The target is a phosphoesterase from Carnobacteriaceae.

Target sequence: MKLVVVSDNHGNTYFMEEIYSIHQEDTDEWIHCGDSELLETHPLWQTYKTVRGNMDITSKFKPLRVERLGDLCYLLVHGHQHNIKSTYQTLGDLAEKEDAKIVFYGHTHKPKVEKAEGIIFVNPGSITQPRDRNKGTYLVLTVNDQLSNMTFTFYDQDHNIQEDLSTQISLNKE

Starting minibinder sequence: MSPEEREERRREYEKRYERLRKIAEKLEPDLRAKLLAGLEEFYRRKVVEGEPSDAVPDRVFSLLFELLKEQKERERQ

This is the structural model for those sequences.
Amino acid sequence: MKLVVVSDNHGNTYFMEEIYSIHQEDTDEWIHCGDSELLETHPLWQTYKTVRGNMDITSKFKPLRVERLGDLCYLLVHGHQHNIKSTYQTLGDLAEKEDAKIVFYGHTHKPKVEKAEGIIFVNPGSITQPRDRNKGTYLVLTVNDQLSNMTFTFYDQDHNIQEDLSTQISLNKE
Amino acid sequence: MSPEEREERRREYEKRYERLRKIAEKLEPDLRAKLLAGLEEFYRRKVVEGEPSDAVPDRVFSLLFELLKEQKERERQ
Repeated sequence: MKLVVVSDNHGNTYFMEEIYSIHQEDTDEWIHCGDSELLETHPLWQTYKTVRGNMDITSKFKPLRVERLGDLCYLLVHGHQHNIKSTYQTLGDLAEKEDAKIVFYGHTHKPKVEKAEGIIFVNPGSITQPRDRNKGTYLVLTVNDQLSNMTFTFYDQDHNIQEDLSTQISLNKE
Repeated sequence: MSPEEREERRREYEKRYERLRKIAEKLEPDLRAKLLAGLEEFYRRKVVEGEPSDAVPDRVFSLLFELLKEQKERERQ
């Protein structure tokens, strides 16, 4: 299965539409981690699942989503209300309760993949407003049918692979 | 912005145009005709009506997004 993850576009829709055009043939899930600054009626939400970020004015976005794609369970949250800059503890506890293997979050504008206590925390970065690099980023996640191997491929806003950010994680049996 | 930065940005726009063309070739013929009609209307506004022009317009990508979505809906039936 293939998931495309974008975040923190802050009103700019151009890259989300371009990313769809490039990846639409074989993508199973479209994820947006908040701070779109768009209304809930925007046509992009017919494609991307989103959550409410701290810059979103509308109250119609869910503050958190628990989603299933086949056997994969994931959390989707912006993270601004979960102390994500300092710790994964709050989101990690919630992910355990929901049996979620992955937490997609945003807010920090810094792309990152980190495994903590059996849960993978994933930030695609900001597609328009990066805080630790020159170009915005987004993520393509591929997962095998057994959910045992996950490939995290980061792209910049010009669709070049960011090898320094990209990684593969095997979910080991303990 | 330095002259070198402007030149790189121009090259990035050209890359975006090439990606647009490749994606448009994947549209069904009637949807591709709608895209071409929209491009023709946009070109007419830029050239005939004197609007500033330079890069691939956001409207073209939005139109492409809608047409690709319509094509995918047809496949779902």

All structures and binding effects described here were computed, not measured.

## Design 1: F61Y

F61Y added a hydroxyl to a ring in binder helix 3. The starting design, the initial incumbent, had no reliable pose from which to assign contacts. Predicted binding strength was lower for the variant than for the incumbent, so F61 was retained. The variant also lacked a reliable pose, leaving the difference unexplained.

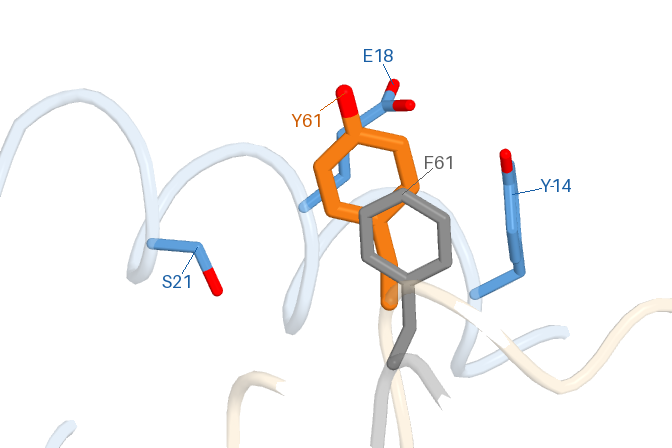
F61Y near target Y14, E18 and S21, with the old side chain gray, the new one orange and target residues blue. Dashes in these pictures mark polar contacts in a single prediction; the description keeps to bonds found in a majority of the models.

## Design 2: P57M/D58E

P57M/D58E changed neighbouring helix 3 residues, neither with assignable contacts. Carrying both, the binder was predicted to bind better and became the incumbent. A pose emerged in which E58 packed against target Y14 and M57 grazed it. Longer side chains may have reached this ring more easily, and removing proline may have steadied the helix, but neither change was tested alone.

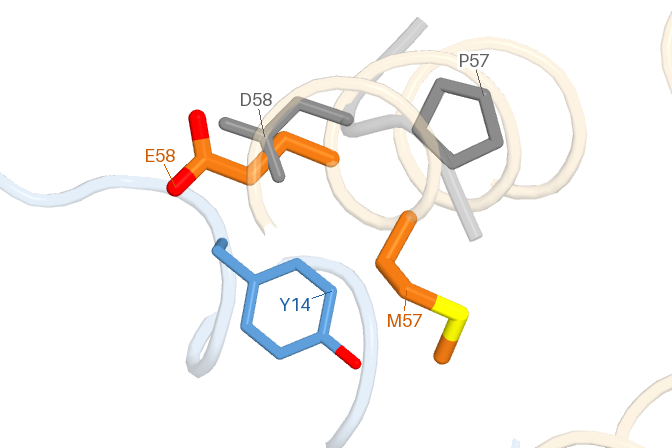
P57M/D58E beside target Y14.

## Design 3: I23H/F65V

I23H/F65V replaced I23 in helix 1, which packed against target S21, and F65 in helix 3, which lay against target E17, Y20, P43 and L44. With these changes in place, modelled engagement was far worse than with the incumbent, and both were discarded. No dependable pose remained. Valine probably covered too little of the ring's site, although H23 may also have contributed.

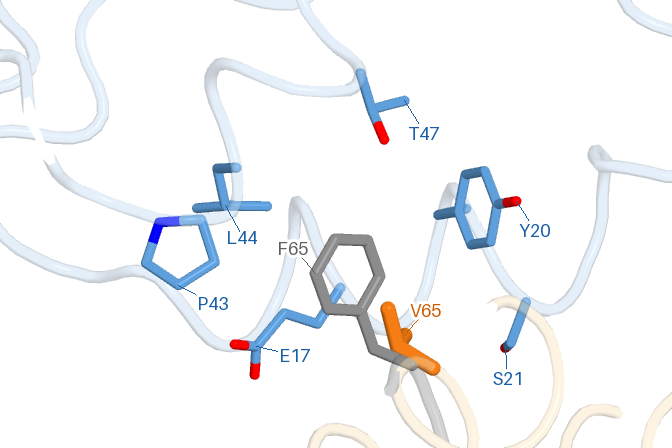
F65V overlaid on the earlier pose, among target E17, Y20, P43 and L44.

## Design 4: F65K

F65K exchanged the same ring, packed on target E17, Y20, P43 and L44, for a flexible cation. The change was predicted to make binding far worse and was dropped. The pose became uncertain. Although target E17 offered an opposite charge, lysine presumably could not replace a broad aromatic face against Y20, P43 and L44.

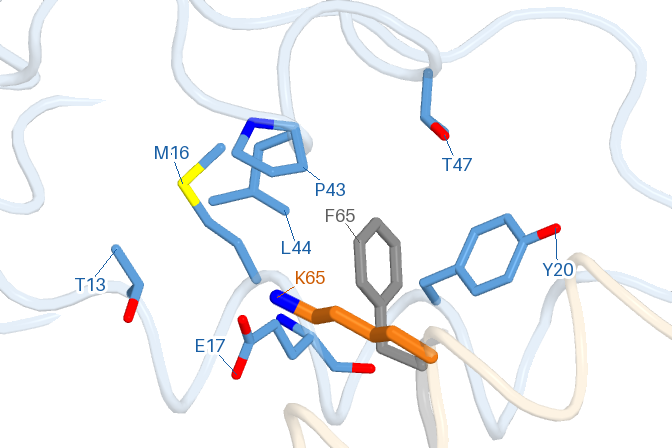
F65K overlaid on the earlier pose, among target E17, Y20, P43 and L44.

## Design 5: F65Y

F65Y added a hydroxyl to the ring contacting target E17, Y20, P43 and L44. In the prediction this helped binding greatly, and the variant became the incumbent. Y65 kept those contacts, also packed against target T47, and hydrogen-bonded to T47 and the P43 backbone. Binder L68 gained packing on target Y20. Tyrosine probably suited the site because its ring preserved the packing while its hydroxyl reached polar partners.

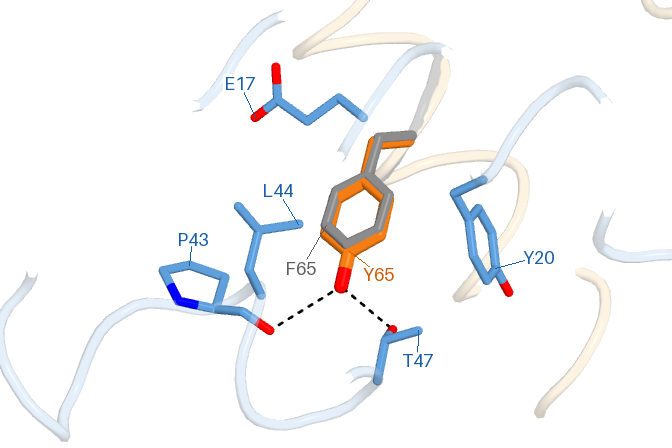
F65Y among target E17, Y20, P43, L44 and T47.

## Design 6: Y65S

Y65S shortened the residue that packed across the target's E17/Y20/P43/L44/T47 patch and hydrogen-bonded to P43 and T47. Computed binding strength fell far below the incumbent's, and Y65 was retained. The variant had no settled pose. Serine kept a hydroxyl but probably held it too near the binder backbone to reach the same partners.

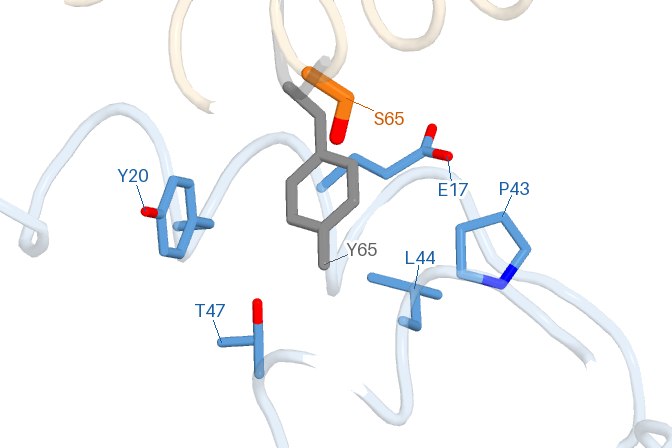
Y65S overlaid on the earlier pose, near target Y20, P43 and T47.

## Design 7: I23Q/K69V

I23Q/K69V altered I23, packed on target S21, and K69 in helix 3, which packed on target Y20 and hydrogen-bonded to Q46. Carrying the pair, the binder was expected to bind worse than the incumbent, and neither change was kept. Q23 and V69 preserved the packing, but the Q46 bond disappeared. Binder K26 gained packing on target E25, while binder L64 left S21. Valine's short reach may have mattered, but its effect was not isolated.

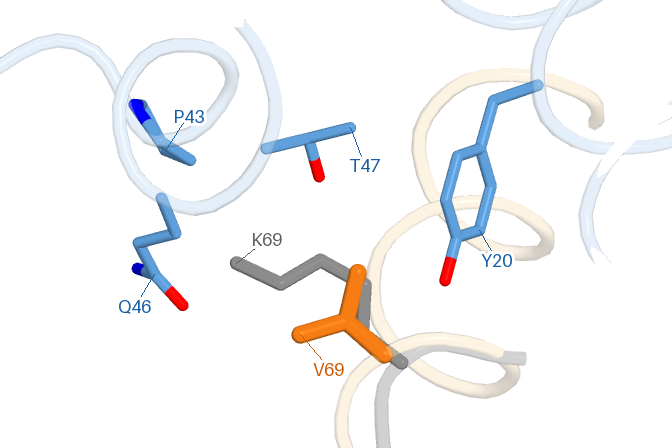
K69V near target Y20, P43, Q46 and T47.

## Design 8: E12R

E12R reversed the charge of a helix 1 residue that packed against the similarly negative target D158. With R12 in place, the target was predicted to be engaged better, and this design became the incumbent. R12 packed on D158 and formed a salt bridge with it, plausibly turning repulsion into attraction. Binder R16 gave up its D158 salt bridge, its hydrogen bond to the target Q157 backbone and its packing on target E18. Both R16 and binder M57 now packed on target Y14.

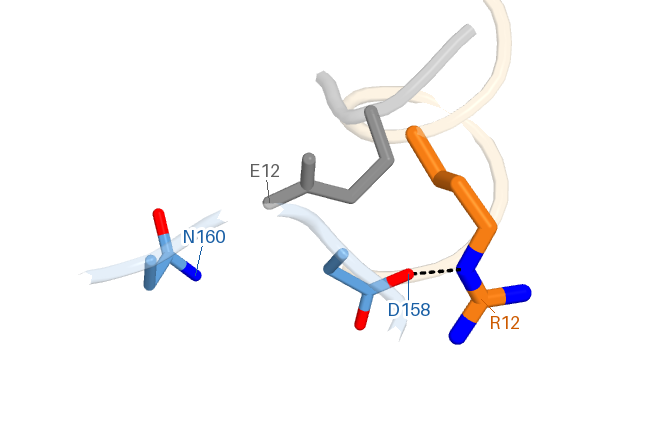
E12R beside target D158 and N160.

## Design 9: Y65T

Y65T put a small, branched alcohol in place of the ring spanning target E17, Y20, P43, L44 and T47. The change made modelled binding far worse and was not adopted. No reliable pose was found. As with serine, a hydroxyl without the ring's surface and reach appeared insufficient.

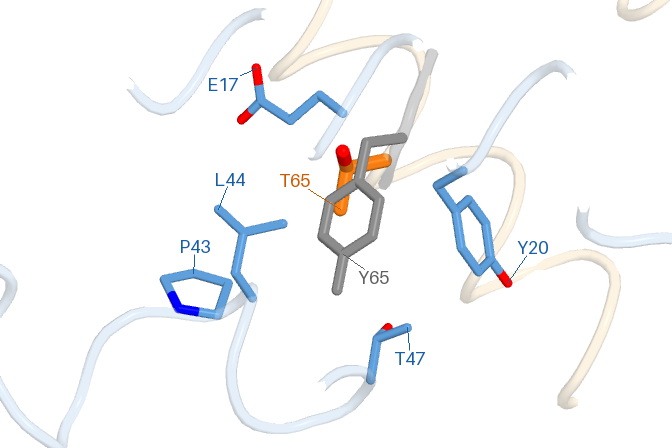
Y65T overlaid on the earlier pose, near target Y20, P43 and T47.

## Design 10: D54Q

D54Q neutralised a helix 3 residue with no consistent target contact. It appeared binding-neutral in the prediction, and the incumbent stood. Q54 only brushed target Y14, probably too lightly to matter. Binder R16 shifted its packing from target Y14 to E18 and regained its Q157 and D158 bonds, while binder E8 lost a salt bridge to target K135.

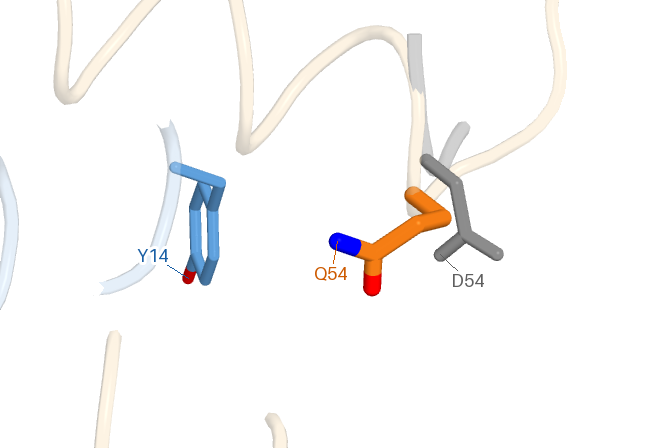
D54Q beside target Y14.

## Design 11: D54Q/S62A

D54Q/S62A combined the change at the non-contacting D54 with one at S62, which grazed target E17 from helix 3. Predicted binding strength was about level with the incumbent's, so neither change was carried forward. Q54 and A62 made only marginal contacts with target Y14 and E17, respectively. Binder R16 and E8 rearranged much as before. The serine hydroxyl apparently contributed little.

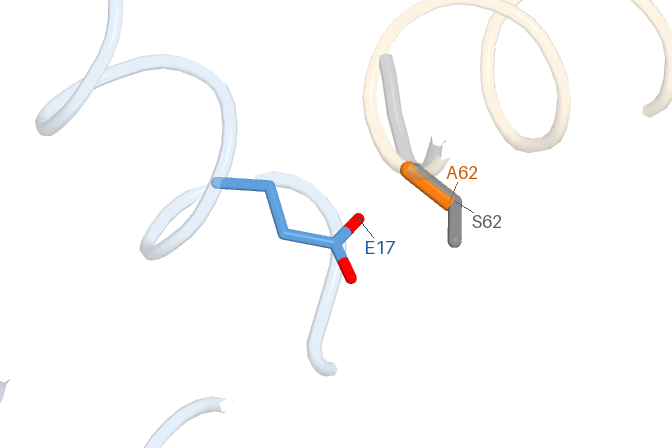
S62A beside target E17.

## Design 12: K15M/Y65D

K15M/Y65D replaced K15 in helix 1, which barely reached target N160, and Y65, with its extensive packing and hydrogen bonds to target P43 and T47. Carrying both, the binder was computed to bind far worse than the incumbent, which was retained. The pose was no longer well defined. Removing the ring and placing an acid near target E17 was the likelier cause, though K15M was not tested separately.

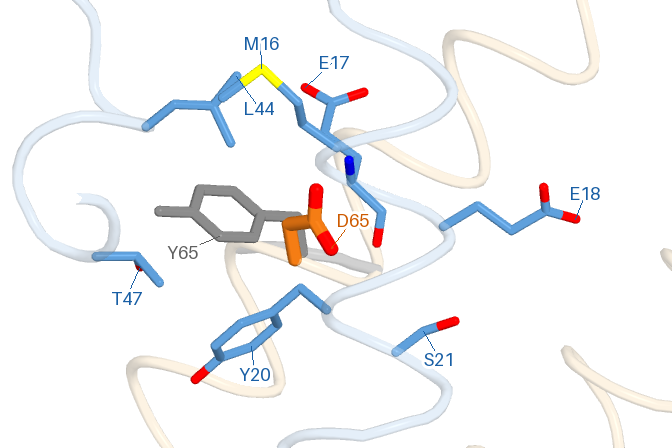
Y65D overlaid on the earlier pose, near target E17, Y20, L44 and T47.

## Design 13: E58I

E58I placed a branched hydrophobic residue where glutamate packed against target Y14. With I58 in place, predicted engagement was far worse than with the incumbent, and E58 was kept. I58 still packed on Y14. Binder E8 moved away from target K135 and D158, but this had also occurred without penalty in design 11, so the contacts did not explain the decline.

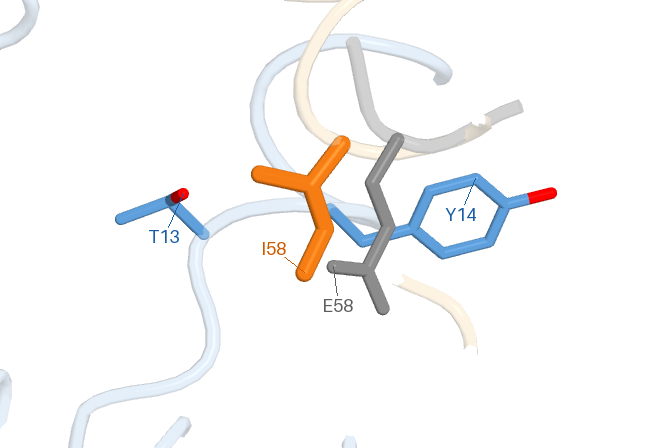
E58I beside target T13 and Y14.

## Design 14: E66W

E66W introduced a bulky ring into helix 3 where glutamate had only skimmed target P43. The change was predicted to make binding far worse and was set aside. W66 packed on P43, but binder Y65 lost both its packing and its hydrogen bond there. Binder K69 switched its hydrogen bond from target Q46 to T47. Tryptophan probably crowded the neighbouring tyrosine, gaining a contact at the expense of more valuable ones.

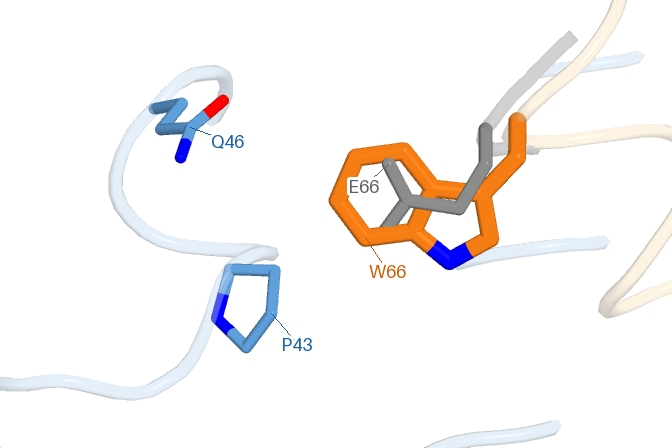
E66W beside target P43 and Q46.

## Design 15: K69A

K69A truncated the lysine that hydrogen-bonded to target Q46. In the model this hurt binding greatly, and K69 was retained. A69 made only faint contact with target Y20, and binder E8 again withdrew from target K135 and D158. Alanine was probably too short to maintain any hold on Q46.

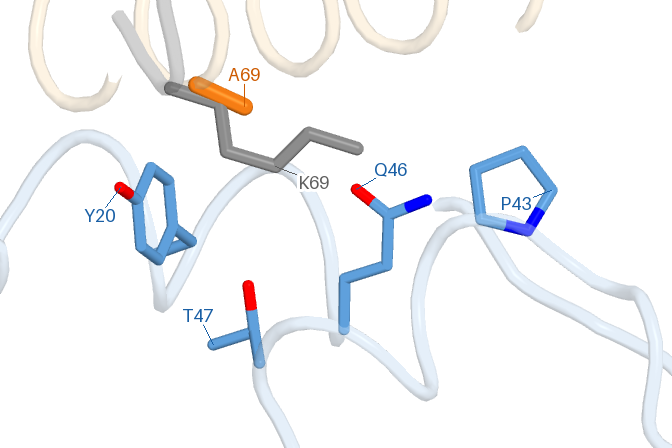
K69A near target Y20, P43, Q46 and T47.

## Design 16: K69L

K69L replaced the same hydrogen-bonding partner of target Q46 with a sizeable nonpolar residue. Predicted binding strength roughly matched that of the incumbent, which remained in place. L69 packed against Q46, while binder R16 and E8 rearranged as in design 11. Together with the alanine and valine variants, this suggested that reaching Q46 mattered more than carrying a charge or making a hydrogen bond.

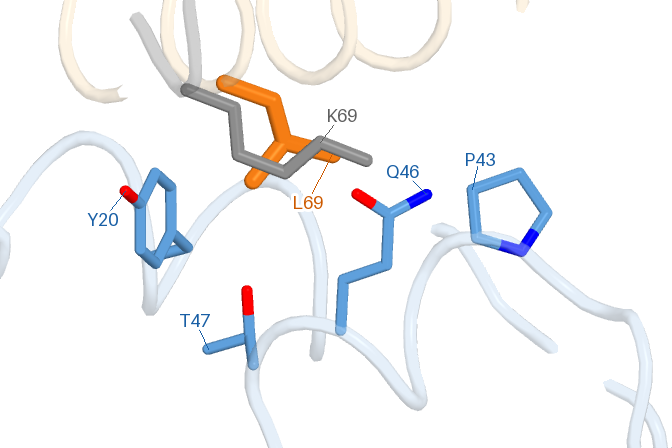
K69L near target Y20, P43, Q46 and T47.

## Design 17: R16M

R16M removed a helix 1 arginine that packed on and hydrogen-bonded to target Y14 and formed a salt bridge with target E18. Carrying M16, the binder was predicted to bind about as well as the incumbent, and the change was not kept. The pose shifted, with M16 packing on Y14 and E18. Binder R12 lost its packing on target D158 but gained the E18 salt bridge and a hydrogen bond to the target Q157 backbone. Binder Y13 gained packing on target Y14, while binder E8 and I23 lost their contacts with target K135 and S21, respectively. These exchanges may have roughly cancelled.

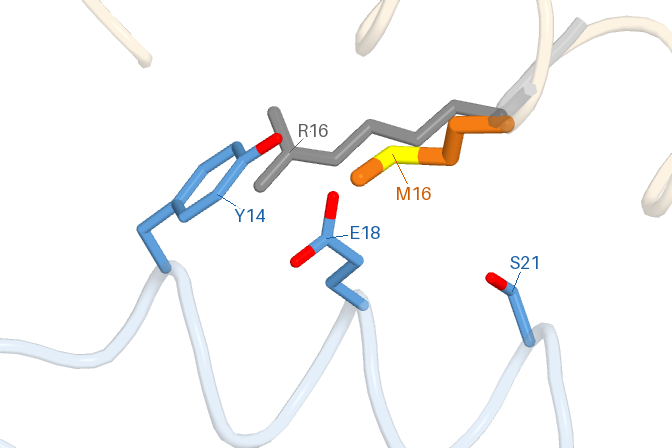
R16M near target Y14, E18 and S21, with the earlier binder overlaid on the new pose.

## Final design and target preferences

The best design overall was design 8, carrying E12R/P57M/D58E/F65Y. It had a confidently modelled interface and was predicted to bind far better than the starting design.

Final sequence: MSPEEREERRRRYEKRYERLRKIAEKLEPDLRAKLLAGLEEFYRRKVVEGEPSDAVMERVFSLLYELLKEQKERERQ

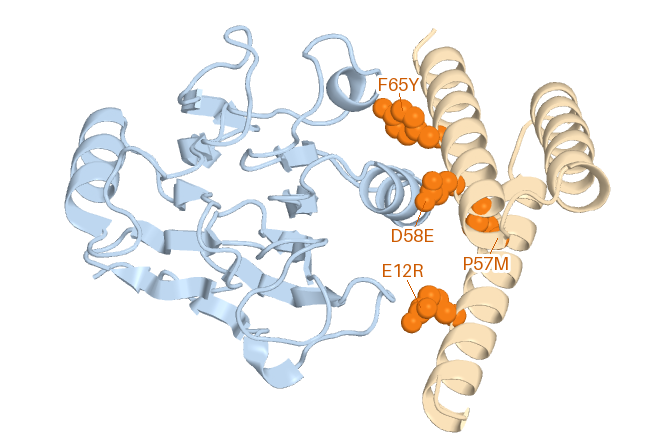
The final complex, with the target pale blue, the binder pale orange and side chains differing from the start as orange spheres.

The predictions favoured, above all, tyrosine at binder position 65, packing across target E17, Y20, P43, L44 and T47 and hydrogen-bonding to P43 and T47. Phenylalanine ranked well below it, and every design lacking a ring there lost its pose. Position 69 appeared to need enough length to reach target Q46, as lysine or leucine provided. The M57/E58 pair covered target Y14 alongside binder F61, while binder L64 and L68 extended the packing over target S21 and, for L68, Y20 and Q24.

In helix 1, the predictions favoured arginine over glutamate at position 12, opposite target D158, whereas position 16 accepted arginine or methionine. Binder R19 and I23 added packing, and binder E8, K26 and K72 added polar contacts, but none was changed alone. The tested changes at positions 54 and 62 mattered little. The predictions argued against small or charged residues at 65, tryptophan beside it at 66, alanine at 69 and isoleucine at 58.